User: What surface does this nanobody cover on its target, a transcription elongation factor from Flavobacteriales?

Target: MEKLQLKKDILEAGKAKMEGVVNDFQERVNELKAAAGNDMQEIASQSESRTGSDIEFMDSLATQLDFAINELETLNRVDINTKHNKVEFGSVVVTDKRNLFVSTGIEEFEVGDKKYFGLSAQAPLYKNMAGCSQGDKVSFNGIEYKVLEVF

Starting nanobody: QVQLQESGGGLVQAGGSLRLSCAASGRSISSYSMGWFRQAPGKEREFVAAVTKSGGLTYNADSVKGRFTISRDNAKNTVSLQMNSLKPEDTAVYYCAASLFLGWDEPLYLYWGQGTQVTVSS

Computed backbone of the complex, before any changes:
């Protein structure tokens, strides 16, 4: 199987995983908005001010939704037709510990019988791995990663 | 809906160790990425460590690299921070936090604990 087709499958699985997270978040926001008509304070069981506290909480939710939208846009910018030979944005990094897709922070997802994590360029682990090639070793948090393949 | 409560803070000598615990109630933390942040007096709150929902990946800030270990126990609904080789610079209020999104920026975290004081003396 060609590596570009595998990368396409990885990108689509990662998008689906992130979209699921965004949908769960949107459902939470909708539940909180519905509760606002009757006493929206699902964070606290005690009575609190609903004007200032509610506004600040909703602003936080809006910020997190904006972040989620930006992360999905970042995934859309991945060029699956580019082959990589070093760890950089858009690469898939196979290691002896974990398989990583350098894009955004994405929880574990499966493609075939293999598991992948999305790795953001802002992640501490990425900063230690950036620019590495097949055969390189990277130490992070007391764990040694051996880069087995990059594509 | 998720309420978080930290414990395990206190006074410790430089070079010592502490283990912070964060107990969650309301909902299972299995649906959240979990993190620890800290705030020293007069400073902005800063990222310390994060762990994925499964526990499969952990992340530490450079300032605590090799000294702190975040872990989670979804069955007990807890998150822990093992802090070794403590330095006076680690003195801060430590906060447990939960997010639907894996990240290290404070605005990504929806639920926060009240904080627990850690003081490292020379």
């Amino acid at each position: 199987m060609e590596k570009l087709q595998l990368k396409k499958d990885i990108l689509e699985a990662g998008k689906a995983k992130m979209e699921g997270v965004v949908n769960d978040f949107q459902e939470r926001v909708n539940e909180l908005k519905a509760a606002a008509g009757n006493d929206m304070q699902e964070i606290a069981s005690q009575s609190e001010s609903r004007t200032g506290s509610d506004i600040e909480f909703m602003d936080s939710l809006a910020t997190q939704l904006d972040f989620a939208i930006n992360e999905l846009e970042t995934l859309n910018r991945v060029d699956i037709n580019t082959k990589h030979n070093k760890v950089e944005f858009g690469s898939v990094v196979v290691t002896d510990k974990r398989n990583l897709f350098v894009s955004t922070g994405i929880e574990e997802f499966e493609v075939g019988d293999k598991k992948y994590f999305g790795l953001s360029a802002q992640a501490p682990l990425y900063k230690n791995m950036a620019g590495c090639s097949q055969g390189d070793k990277v130490s992070f948090n007391g764990i040694e990663y051996k880069v087995l393949e990059v594509f | 809906q998720v309420q978080l409560q930290e414990s395990g803070g206190g006074l410790v000598q430089a070079g010592g160790s502490l283990r912070l615990s964060c107990a969650a109630s309301g909902r299972s933390i299995s649906s959240y990425s979990m993190g620890w942040f800290r705030q020293a007096p007069g400073k902005e709150r800063e990222f310390v460590a994060a762990v994925t929902k499964s526990g499969g990946l952990t992340y530490n800030a450079d300032s605590v690299k090799g000294r702190f270990t975040i872990s989670r126990d979804n069955a007990k609904n807890t998150v822990s921070l093992q802090m070794n080789s403590l330095k006076p610079e680690d003195t801060a209020v430590y906060y447990c936090a939960a997010s639907l999104f894996l990240g290290w920026d404070e605005p990504l975290y929806l639920y926060w604990g009240q904080g627990t004081q850690v003081t490292v003396s020379s």

Reply: With both chains numbered sequentially, CDR3 lies against a largely hydrophobic helical face that includes the target's F25, F57 and F67. CDR1 and CDR2 meet the target's E107, and CDR2 extends across F117 to P124 and L125. All structures and binding outcomes here are computed, and none has been measured.

User: Would a mutant with S31->D, Y59->D and L108->Y outcompete the starting nanobody?

Reply: Yes, by a wide predicted margin, so it becomes the running best. In CDR2, Y59 rests against the target's A123, P124 and L125. D59 keeps the latter two and hydrogen bonds to the L125 backbone, a natural partner for a carboxylate. In CDR3, Y108 retains leucine's contact with the target's F67 and adds a backbone hydrogen bond to Q64, while the binder's W104 gains contact with the target's G105 and L119. Position 31 has no steady contact either way. This mutant alone cannot apportion the credit.

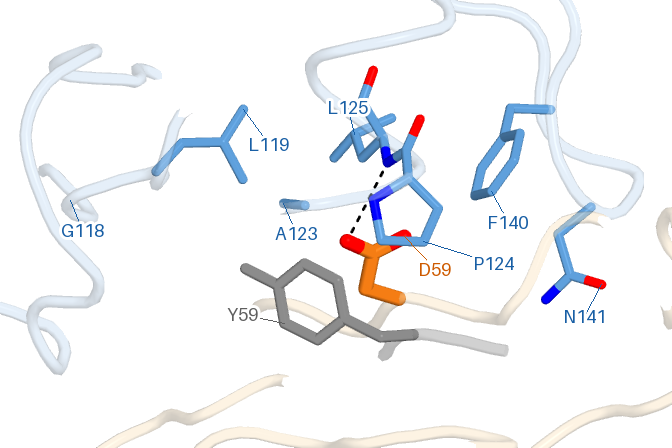
Y59->D near the target's A123, P124 and L125, with the old side chain gray, the new one orange and target residues blue. The close-ups each come from a single predicted structure, whose polar contacts are dashed; the text goes by what most predictions agree on, which may be fewer bonds.

User: With S33->M, T52->H and D59->F, is binding tightened or loosened?

Reply: Greatly loosened, the prediction suggests. The binder's S33 hydrogen bonds to the target's E107, and its T52 sits against E107 and F117. Larger residues may crowd that spot, and phenylalanine cannot make D59's hydrogen bond. The mutant has no reliable modelled placement, so these reasons are inferences.

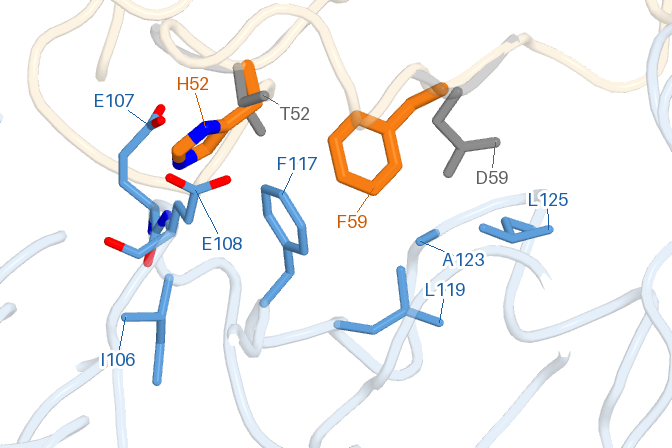
D59->F and T52->H overlaid on the earlier pose, near the target's E107, F117 and L125.

User: Is this binder improved by D59->T, L102->I and P107->D?

Reply: It appears not; predicted binding worsens sharply, and the new contacts are uncertain. Threonine may be too short to replace D59 at the target's L125. In CDR3, L102 only grazes the target's G105 and E107, while P107 leans on the target's F67, an unpromising neighbor for aspartate.

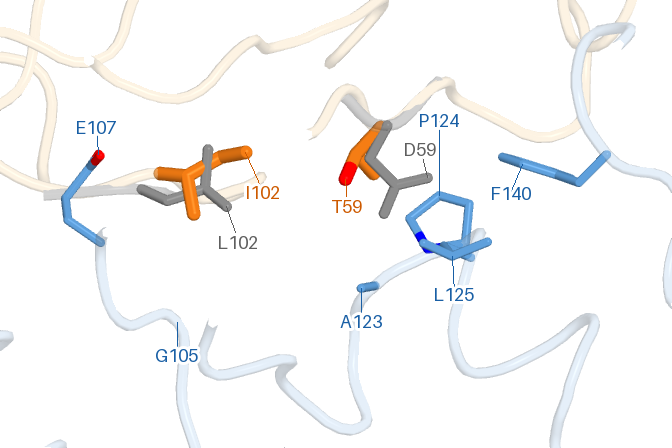
D59->T and L102->I overlaid on the earlier pose, near the target's G105, E107 and L125.

User: Would the Y32->V, S99->A, Y108->F mutant outcompete the running best?

Reply: No, it would be expected to lose heavily, with no dependable pose. The binder's Y32 and S99 just brush the target's R28 and Q64, respectively. Phenylalanine could in principle keep Y108's ring contact and backbone hydrogen bond, so the contacts leave this loss unexplained.

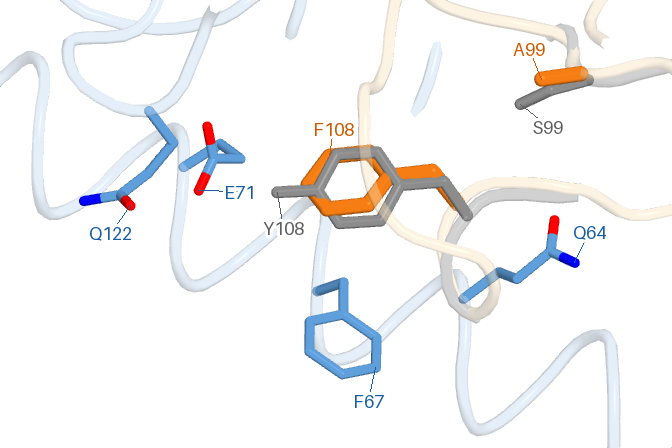
Y108->F and S99->A near the target's Q64, F67 and E71.

User: Does D59->Y alone tighten or loosen binding?

Reply: It loosens it greatly in the model, leaving the placement unclear. This restores the starting tyrosine while keeping D31 and Y108, so it isolates D59 as important in the running best. The likely reason is the aspartate's hydrogen bond to the target's L125 backbone.

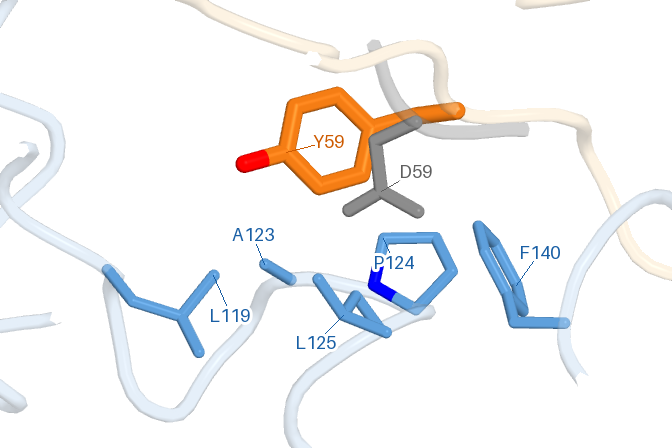
D59->Y near the target's A123, P124 and L125.

User: Is the binder improved by D59->L and L102->Q?

Reply: Apparently not; computed binding is much worse, and no pose is trustworthy. Leucine is about aspartate's size but cannot hydrogen bond to the target's L125, which suggests that size alone is insufficient. Glutamine's effect at the lightly touching binder position 102 cannot be separated out.

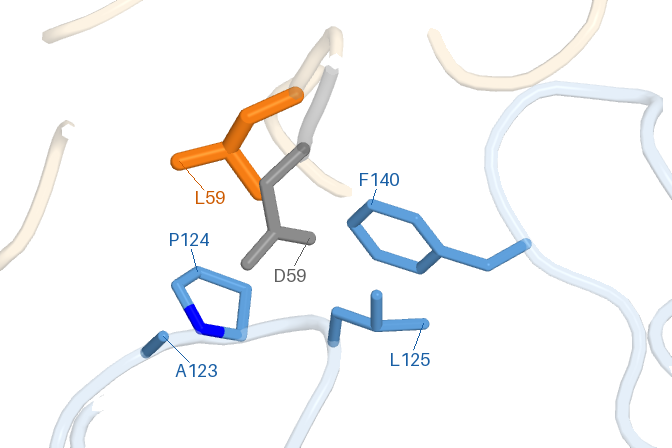
D59->L near the target's P124, L125 and F140.

User: Would a mutant with S33->R, S99->L and Y111->P beat the running best?

Reply: No, it is predicted to fall far behind, without a settled pose. Arginine complements the target's E107 in charge but is much longer than the serine bonded there. Leucine adds bulk near the target's Q64, and proline removes the CDR3 ring resting on the target's F57. Any of these could hurt.

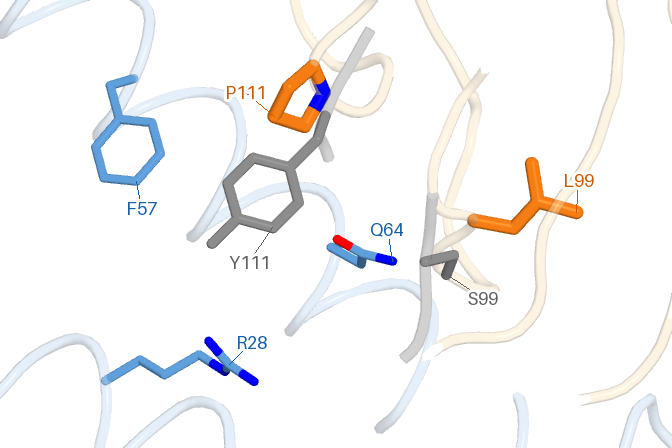
Y111->P and S99->L overlaid on the earlier pose, near the target's R28, F57 and Q64.

User: With K53->H and S54->P, is binding tightened or loosened?

Reply: Much loosened, by the look of the prediction, which cannot place the mutant securely. The binder's K53 lies against the target's E107 and hydrogen bonds to it through the backbone, while S54 skims the target's E108 and F117. Histidine gives up most of the positive charge, and proline may distort this CDR2 turn.

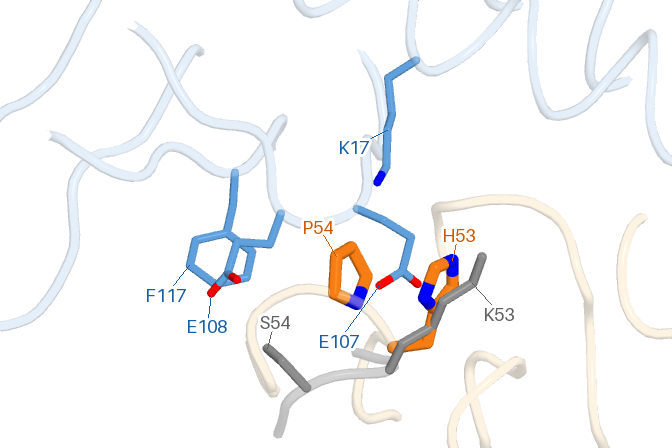
S54->P and K53->H overlaid on the earlier pose, near the target's E107, E108 and F117.

User: Is the binder improved by S99->N?

Reply: It appears not; modelled binding drops steeply, and the pose becomes uncertain. S99 hardly reaches the target's Q64, so lost contact explains little. Alanine and leucine also appear here in losing mutants, so perhaps serine specifically helps shape the base of CDR3.

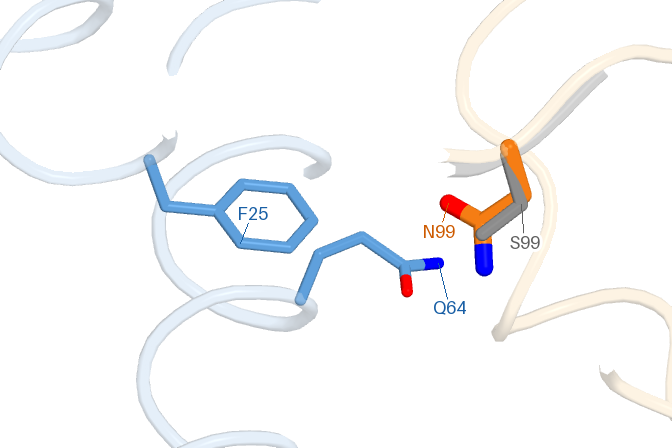
S99->N near the target's F25 and Q64.

User: Would the T52->R, S54->P, D59->Y mutant outcompete the running best?

Reply: No, a heavy loss is predicted, with no credible placement. D59->Y is already costly alone, so this says little about the others. Arginine might crowd the spot that the binder's T52 fills against the target's E107 and F117, and proline might constrain CDR2.

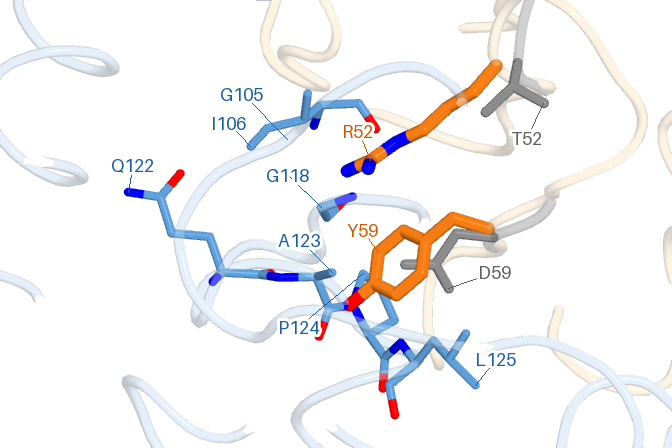
D59->Y and T52->R overlaid on the earlier pose, near the target's I106, P124 and L125.

User: Does S33->K tighten or loosen binding?

Reply: It is expected to loosen it greatly. Lysine could in principle form a salt bridge with the target's E107, yet no convincing pose emerges. Like methionine and arginine, it may be too long for the space where serine hydrogen bonds.

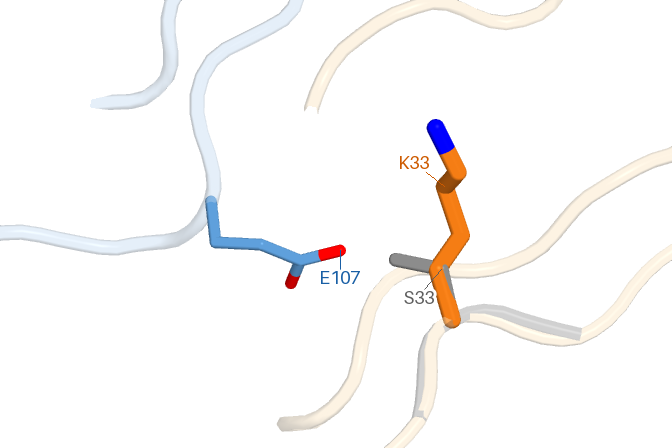
S33->K overlaid on the earlier pose, near the target's E107.

User: Is the binder improved by S33->T?

Reply: It appears so; predicted binding improves, and this becomes the running best. Threonine keeps the hydrogen bond to the target's E107, and the binder's L102 gains contact with the target's I106. The added methyl group may settle neighboring loops while leaving the hydroxyl in reach.

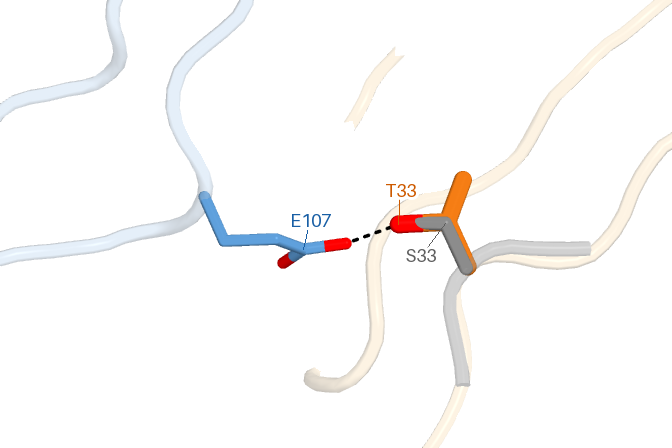
S33->T beside the target's E107.

User: Would a mutant with S54->G and P107->Q outcompete that one?

Reply: Yes, it is predicted to, and both mutations are carried forward. The contacts do not explain why. Glycine gives up the hydrogen bond that S54 now makes to the target's E108, and the binder's Y108 loses a contact with the target's E71. Q107, like the proline, touches the target's F67 and makes a backbone hydrogen bond to Q64. Added flexibility in either loop might help.

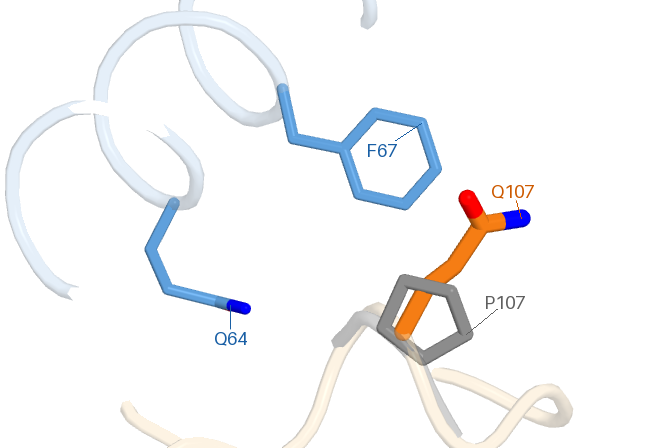
P107->Q beside the target's Q64 and F67.

User: With L57->K, is binding tightened or loosened?

Reply: Sharply loosened in the prediction, with no reliable pose. The binder's L57, in CDR2, nestles against the target's L100 and F117. Lysine brings a charge to that hydrophobic patch, near the target's positive R98, which probably accounts for the loss.

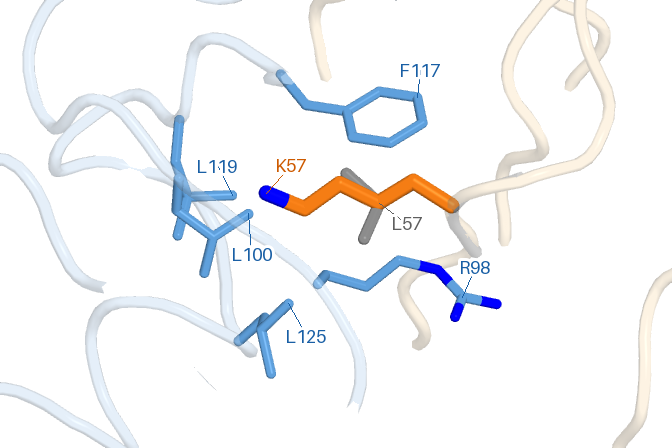
L57->K overlaid on the earlier pose, near the target's R98, L100 and F117.

User: Is the binder improved by Y109->F?

Reply: Seemingly not; computed binding is far worse, and the placement is doubtful. The binder's Y109 only grazes the target's Q64, so the contacts offer no explanation. Its hydroxyl may support CDR3's shape.

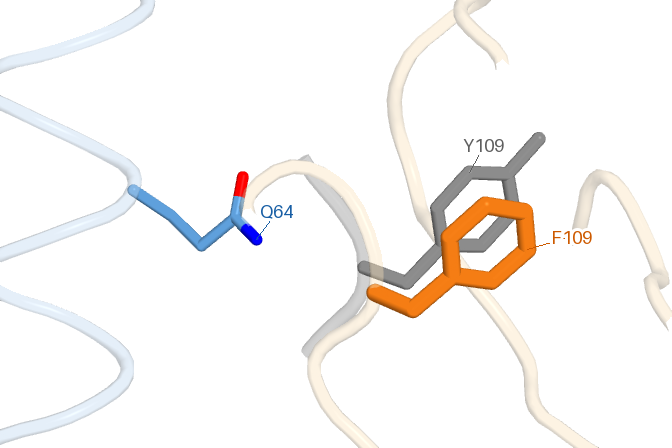
Y109->F near the target's Q64.

User: Which design is best overall?

Reply: The one carrying S31->D, S33->T, S54->G, Y59->D, P107->Q and L108->Y. It is predicted to bind far better than the start, with a confidently modelled interface.

Final nanobody: QVQLQESGGGLVQAGGSLRLSCAASGRSISDYTMGWFRQAPGKEREFVAAVTKGGGLTDNADSVKGRFTISRDNAKNTVSLQMNSLKPEDTAVYYCAASLFLGWDEQYYLYWGQGTQVTVSS

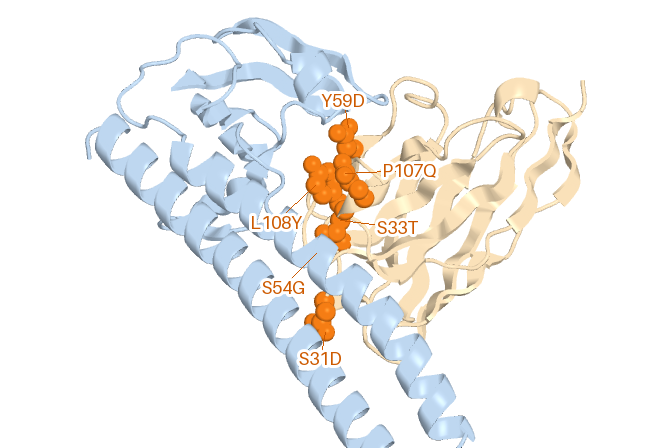
The final complex, with the target pale blue, the binder pale orange and side chains differing from the start as orange spheres.

User: What does this target want from a binder?

Reply: The predictions favor aspartate at binder position 59 for the target's L125 backbone, a small hydroxyl side chain at 33, preferably threonine, for the target's E107, and leucine at 57 against the target's L100 and F117.

In the model, CDR3 supplies hydrophobic cover: the binder's L100 and F101 on the target's F25, W104 on L119 and P124, Y108 on F67, and L110 and Y111 on F57. Several of these are never mutated, so their importance is inferred from contacts.

The predictions disfavor long side chains at binder position 33, even oppositely charged to the target's E107, tyrosine at 59 and lysine at 57. They also favor keeping the binder's S99 and Y109, although both make little contact with the target.